# A nanobody interface with a TerB family tellurite resistance protein

The target was a TerB family tellurite resistance protein from Bacteroidota: MRDRKEILKDIILINGDLSLLEKELSPYSWDVEESLIVLKGIDFVTLFKKSIEDKVTFESLVKWANLIECRDDIDFETDVLQEYIFEIANPEINGELTRERVNEIILDLEMKIERTE

The starting binder was a 126-residue nanobody: QVQLQESGGGLVQAGGSLRLSCAASGRTRGVRAMGWYRQAPGKEREFVATIYLSIFTSYADSVKGRFTISRDNAKNTVYLQMNSLKPEDTAVYYCAAAKGSAKLWGYLDISPRAYWGQGTQVTVSS

Folding the sequences together gives this model.
């Protein structure tokens, strides 16, 4: 049984099958006192570039967003990341994800990362 | 493991205003959606308003323009400002919270991870 934090790192970047990774997490409690990992802007950009490279489907991004938005053990580096996760998790409210939108998000986050360095 | 406590209900004349509050306590990390439902005697519970973080709000058609939902994330508290109250607004108002997406809000579907308060009575006299 892998360390919980290692499984969460793979989920953040979709390094494997999300359904299998989610099942691997099932022995661990939903509720935690403190988050175990922080999803950073660079993680988000890395993942979204995989989708532009056709290594991750947009369907997987929607599933990923739904999986992580409700977890206690994952925190987010900035509020804008939570806003993007809400957008992706709720296509019936916000529309289907497109290559154009994915590229816009990547550019926005890269600009924000550059400003804070 | 989230507890919700409503306050601010009461008796008010038609055309009046009330402000409801709902404070969340316990394991509140990851509670991103909060909102209000209401139930009048002999009627089904109905959606009133929801807020996701501080970025998305949605209202039932019957309350649009009269009710405003807002949230103080530092206090883990959601508010419902109810203006231009009508006798038809008379109901028990329930606070609800969820860890997860807003996609179940605005409909009567209830997330298995949803939490509910005990309710506060609002009575609007004509």
């Amino acid at each position: 049984m892998r360390d919980r934090k290692e499984i969460l790192k793979d989920i953040i970047l979709i390094n494997g099958d999300l359904s299998l990774l989610e099942k691997e997490l099932s022995p661990y409690s939903w509720d935690v006192e403190e988050s175990l990992i922080v999803l950073k802007g660079i993680d988000f950009v890395t993942l979204f570039k995989k989708s532009i490279e056709d290594k991750v489907t947009f369907e997987s991004l929607v599933k990923w967003a739904n999986l992580i938005e409700c977890r206690d053990d994952i925190d987010f580096e900035t509020d804008v990341l939570q806003e993007y996760i809400f957008e992706i998790a709720n296509p019936e409210i916000n529309g289907e994800l497109t290559r154009e939108r994915v590229n816009e998000i990547i550019l926005d986050l890269e600009m924000k990362i550059e400003r804070t360095e | 493991q989230v507890q919700l406590q409503e306050s601010g209900g009461g008796l008010v004349q038609a055309g009046g205003s009330l402000r409801l509050s709902c404070a969340a306590s316990g394991r509140t990390r990851g509670v991103r959606a909060m909102g209000w439902y209401r139930q009048a005697p002999g009627k089904e519970r109905e959606f009133v308003a929801t807020i996701y973080l501080s970025i998305f709000t949605s209202y039932a058609d019957s309350v649009k323009g009269r009710f405003t939902i807002s949230r103080d994330n530092a206090k883990n508290t959601v508010y419902l400002q109810m203006n231009s109250l009508k006798p038809e607004d008379t109901a028990v108002y329930y606070c609800a919270a969820a860890k997860g997406s807003a996609k179940l809000w605005g409909y009567l579907d209830i997330s298995p991870r949803a939490y509910w308060g005990q309710g506060t009575q609002v009575t609007v006299s004509s």

The site comprised an acidic loop (target Trp30 to Ser35), a stretch around Glu69 and Asp72, and a helix and loop running from Gln82 through Phe86 to Ile93. Residues are numbered sequentially along each chain, not by an antibody scheme. All structures and effects described here were predicted by computation, and none was tested in the laboratory.

## The CDR loops around target Glu69 and Phe86

The first step, S101N, replaced a CDR3 serine whose backbone hydrogen-bonded to target Glu69. The variant was predicted to lose affinity relative to the starting design. It could not be placed reliably on the target, so crowding by the larger asparagine was only a possible explanation.

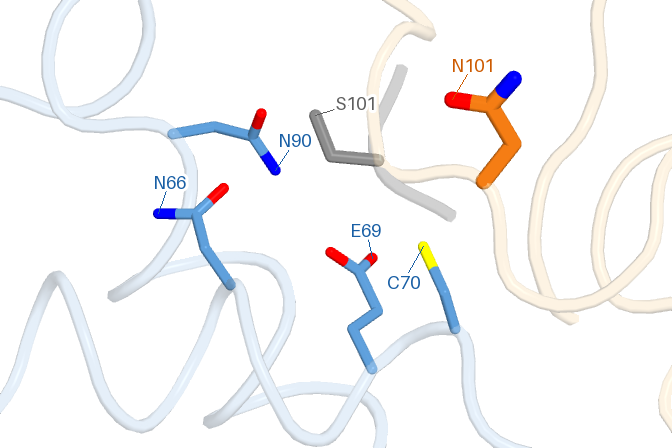
S101N is shown near target Asn66, Glu69, Cys70 and Asn90, with the old side chain gray, the new one orange and target residues blue. Throughout, dashed lines are the polar contacts of just the one model drawn; the discussion ignores those that don't recur across predictions.

The next step paired R29S with Y52I. Binder Arg29 had hydrogen-bonded to the backbone of target Val32 and Glu33 and lain against Glu34, while binder Tyr52 had hydrogen-bonded to target Glu69 and touched Phe86. Modelled binding went down. No dependable arrangement emerged, and although lost hydrogen bonds were a plausible cause, neither mutation could be singled out.

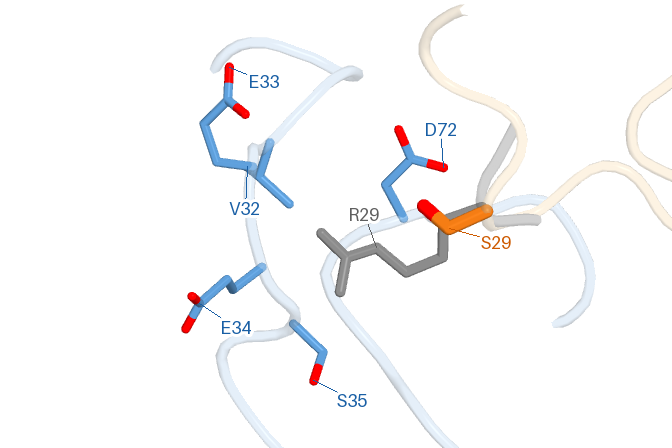
R29S is shown beside target Val32 to Ser35 and Asp72, with the variant laid onto the earlier design's pose.

I55S and K99F altered binder Ile55, which rested on target Glu83 and Phe86, and binder Lys99, which formed a salt bridge with target Asp72. What the pair produced was weaker predicted binding. The new geometry was uncertain, but removing either a hydrophobic contact or a complementary charge could have been costly.

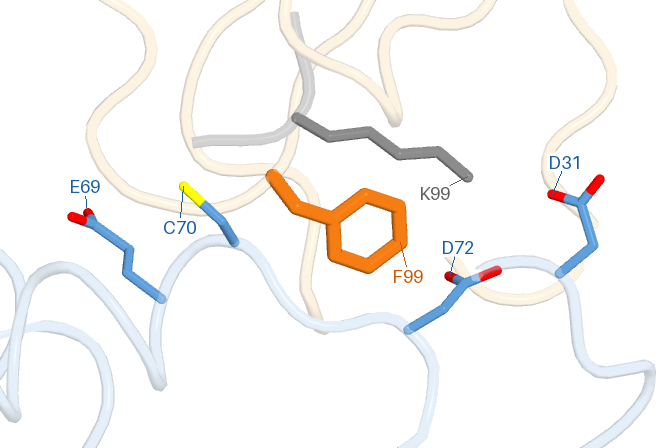
K99F is shown with target Asp31, Glu69, Cys70 and Asp72.

Y52V and F56Y changed the binder tyrosine that met target Glu69 and Phe86, and the phenylalanine that lay against target Phe86 and Ile93. This variant was expected to lose affinity, so the starting design remained the best so far. Without a trustworthy structure, the effect of shrinking position 52 could not be distinguished from that of adding a hydroxyl near a hydrophobic patch.

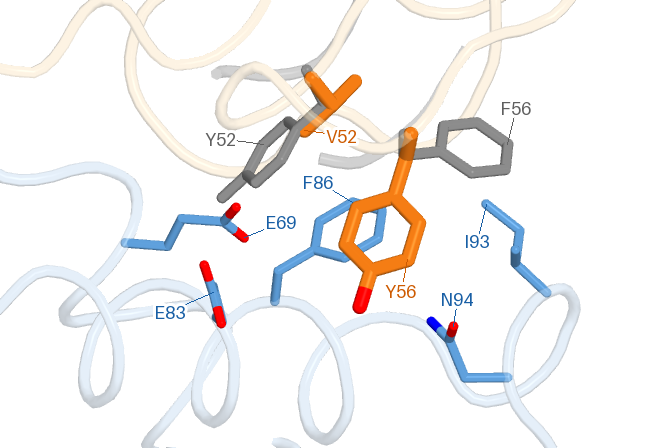
Y52V and F56Y are shown with target Glu69, Glu83, Phe86 and Ile93.

R32W was then combined with Y52I. Binder Arg32 had touched target Glu69 and Phe76 and hydrogen-bonded to Gln82 and the Glu69 backbone, while binder Tyr52 still met target Glu69 and Phe86. Computed binding went up, and both mutations were carried forward.

The new Trp32 kept a hydrogen bond to target Gln82 and spread across Glu69, Phe76, Gln82, Ile85 and Phe86. Binder Ile52 retained only the contact with target Phe86. Elsewhere, binder Gly100 gained a backbone-to-backbone hydrogen bond with target Glu69, and binder Arg29 and Leu53 reached target Ser35 and Glu83, respectively. A broad indole that can also donate a hydrogen bond probably suited this partly hydrophobic surface, and the smaller isoleucine may have made room for it, although neither mutation was tested alone.

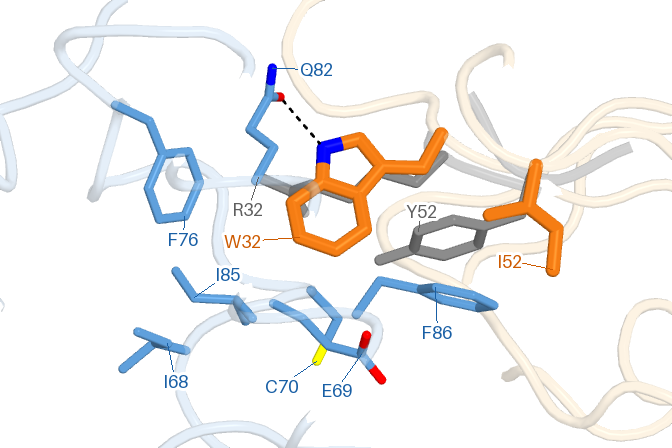
R32W and Y52I are shown with target Glu69, Phe76, Gln82, Ile85 and Phe86.

I55W and F56V replaced neighbouring CDR2 residues that both touched target Phe86, the isoleucine also reaching Glu83 and the phenylalanine Ile93. The result was far weaker predicted binding than that of the best design so far, and the pair was discarded. No reliable complex was obtained. Enlarging one side chain while shrinking the other may have spoiled the fit around target Phe86, even though both stayed hydrophobic.

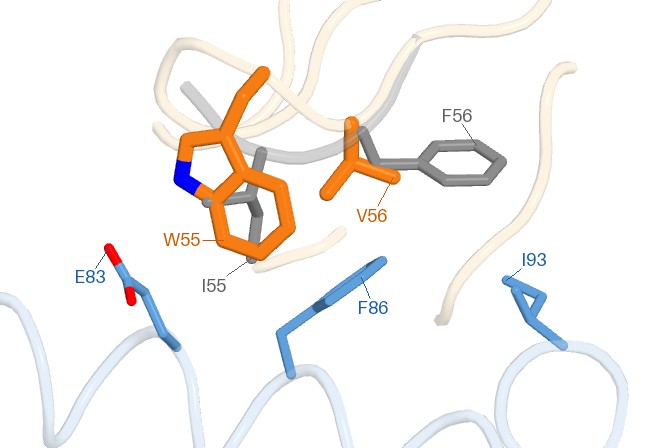
I55W and F56V are shown with target Glu83, Phe86 and Ile93, with the variant superimposed on the earlier design's pose.

## The target surface from Trp30 to Phe76

R113S removed a CDR3 arginine that, in the best design so far, leaned on target Trp30 and formed a salt bridge with Asp31. The variant was predicted to keep about the same affinity and was not adopted. The serine made no lasting contact with the target, which suggested that the arginine's interactions contributed little, as is common for salt bridges exposed to water.

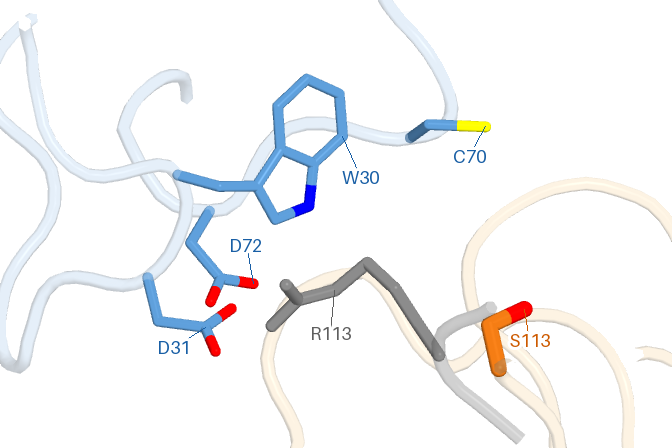
R113S is shown with target Trp30, Asp31, Cys70 and Asp72.

W32F and L104Y changed the binder tryptophan spanning target Glu69, Phe76, Gln82, Ile85 and Phe86, along with a CDR3 leucine that had no stable contact. Predicted binding went down, and neither mutation was kept. The phenylalanine touched target Glu69, Cys70 and Phe86 but no longer reached Phe76, Gln82 or Ile85, and the new tyrosine found no partner. Binder Gly100, Ser101 and Arg113 also lost contacts, though binder Tyr107 engaged target Asn90. The smaller ring at position 32, lacking a hydrogen-bond donor, was the likelier cause, but L104Y could not be excluded.

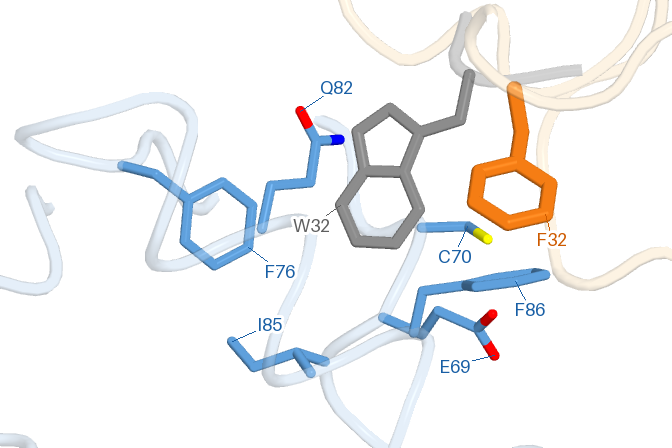
W32F is shown with target Glu69, Cys70, Phe76, Gln82, Ile85 and Phe86.

G30N added a side chain at a CDR1 glycine that had made no persistent contact. What it produced was tighter modelled binding, and it was carried forward. The asparagine hydrogen-bonded to the backbone of target Arg71 and Ile74 and rested against Phe76. Its short amide apparently reached main-chain groups that the glycine had left unused.

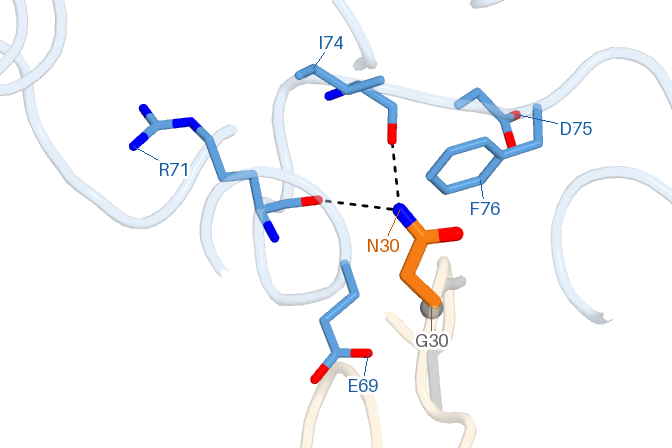
G30N is shown with target Arg71, Ile74, Asp75 and Phe76.

## CDR3 and the flanks of CDR2

S58A and A102G affected binder residues with no steady hold on the target at this stage, although Ala102 had touched target Phe86 in the starting design. The variant was predicted to gain affinity and became the best design so far. Neither new residue engaged the target, and binder Arg29 lost its hydrogen bond to the backbone of target Val32, so the contacts did not explain the gain. A change in loop conformation was one possibility.

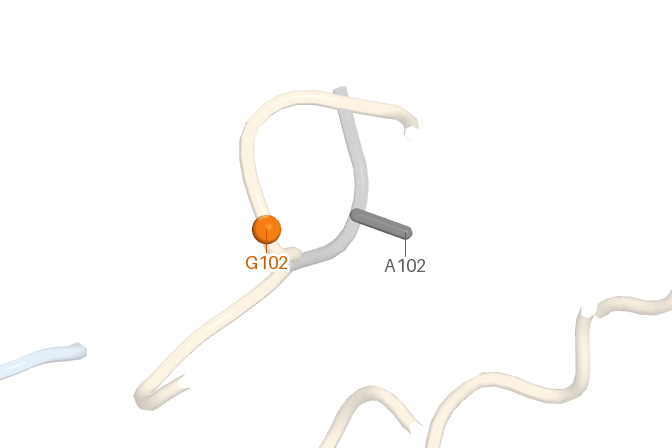
A102G is shown with no target residue close enough to be drawn.

S101T added a methyl group to binder Ser101, which by now hydrogen-bonded to target Glu69 through both backbone and side chain, bonded to Asn90 and touched Phe86. Computed binding fell, and serine was retained. Threonine kept the side-chain bond to target Glu69 and pressed against Glu69 and Phe86, but lost the backbone bond and the link to Asn90. Binder Asn30 also slipped off target Phe76. Together with S101N, this suggested little room for anything larger than serine.

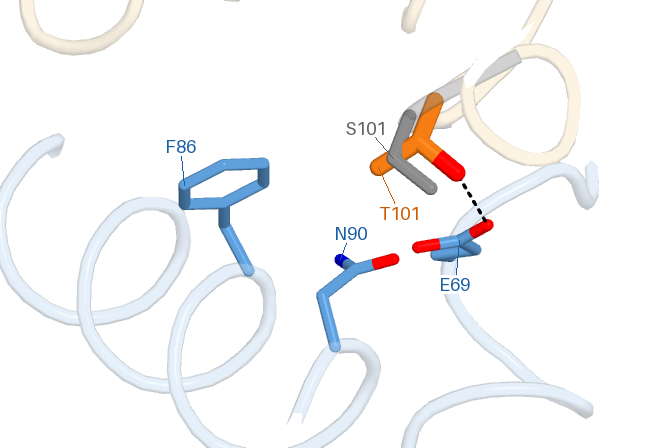
S101T is shown with target Glu69, Phe86 and Asn90.

K99D reversed the charge of binder Lys99, which lay against target Cys70 and formed a salt bridge with Asp72. It produced weaker predicted binding and was set aside. The aspartate had no stable target contact. Binder Asn30 traded target Ile74 and Phe76 for the Cys70 backbone, and binder Arg29 paired with target Asp72. This acidic patch probably favored a positive charge at position 99, consistent with the earlier variant containing K99F.

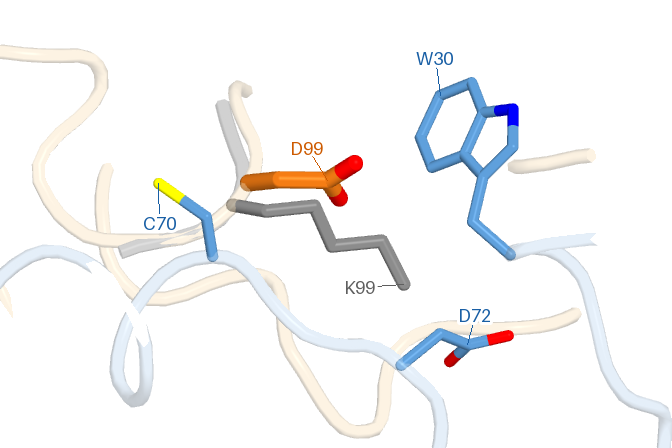
K99D is shown with target Trp30, Cys70 and Asp72.

## The rim of the interface

Y107N and S111Y changed CDR3 residues that made no consistent contact with the target. The variant was expected to hold roughly the affinity of the best design so far, which stayed in place. Binder Asn107 remained unengaged and Tyr111 only grazed target Glu69 and Cys70, so the pair added little to the interface.

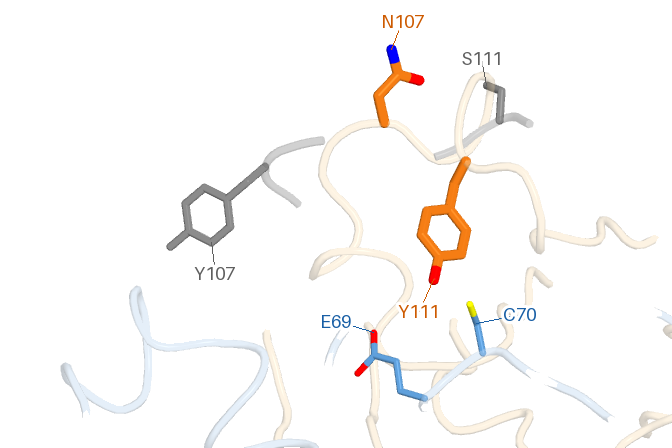
Y107N and S111Y are shown with target Glu69 and Cys70, with the old binder laid onto the new pose.

Y107N was next paired with S54D, at a CDR2 serine that likewise had no regular target partner. Modelled binding rose, and both mutations were carried forward. Neither new residue held the target directly, but other contacts shifted. Binder Arg29 left target Glu33 and Glu34 for a salt bridge with Asp75, binder Asn30 hydrogen-bonded to target Asp72, and binder Lys99 settled against that same aspartate. Binder Arg27 stopped packing against target Val32. The benefit may therefore have been indirect, and it could not be assigned to either mutation.

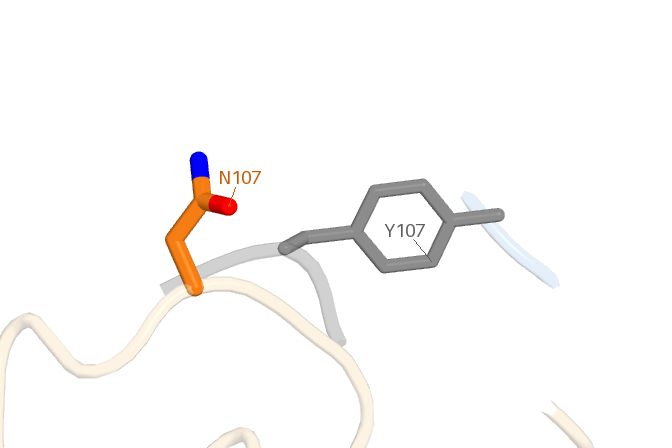
Y107N is shown with the old binder laid onto the new pose and no target residue near enough to be drawn.

S111Y was then made alone, at a binder serine that still had no steady contact. What it produced was weaker predicted binding, and it was not kept. The tyrosine again merely brushed target Glu69 and Cys70. Binder Arg29 returned from target Asp75 to Glu33, Glu34 and Ser35, while binder Gln1 and Asn30 lost hydrogen bonds to target Asp72. The ring may have disturbed an arrangement that had not yet formed when S111Y was first tried.

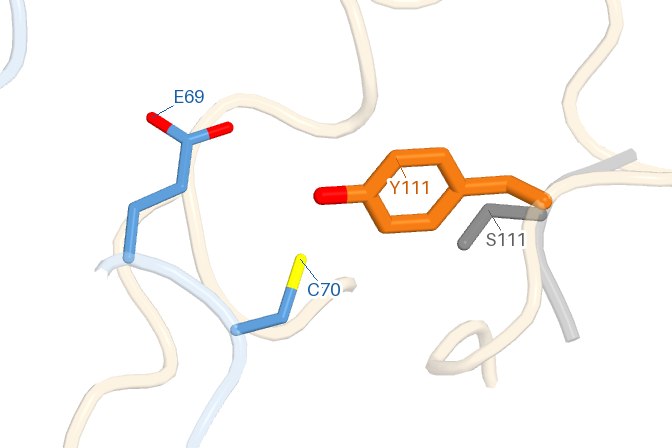
S111Y is shown with target Glu69 and Cys70.

## The interface as a whole

The best design overall carried G30N, R32W, Y52I, S54D, S58A, A102G and Y107N: QVQLQESGGGLVQAGGSLRLSCAASGRTRNVWAMGWYRQAPGKEREFVATIILDIFTAYADSVKGRFTISRDNAKNTVYLQMNSLKPEDTAVYYCAAAKGSGKLWGNLDISPRAYWGQGTQVTVSS

It was predicted to bind far better than the starting nanobody, and its interface was modelled with confidence.

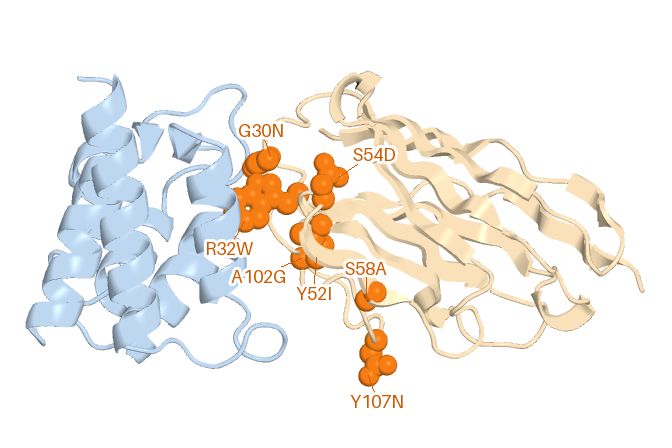
The whole final complex is shown with the target pale blue, the binder pale orange and the side chains that differ from the start as orange spheres.

The predictions favored a binder that surrounded target Phe86 with hydrophobic side chains: tryptophan at position 32, also reaching target Phe76, Gln82 and Ile85, together with binder Ile52, Leu53, Ile55 and Phe56. Beside this core, they favored polar partners for the target stretch from Glu69 to Asp75. These were an asparagine at binder position 30, positive charges at 29 and 99, and a small serine at 101 that, with Gly100, hydrogen-bonded to target Glu69. Binder Lys103 and Trp105 covered the region of target Asn90 and Glu92 but were never varied, whereas binder Arg113 appeared dispensable.

The predictions disfavored larger residues at binder position 101, an acid at 99 and, in the final background, tyrosine at 111. They also disfavored the paired mutations that shrank Trp32, removed Arg29 or replaced Ile55 or Phe56, although individual contributions there remained unresolved.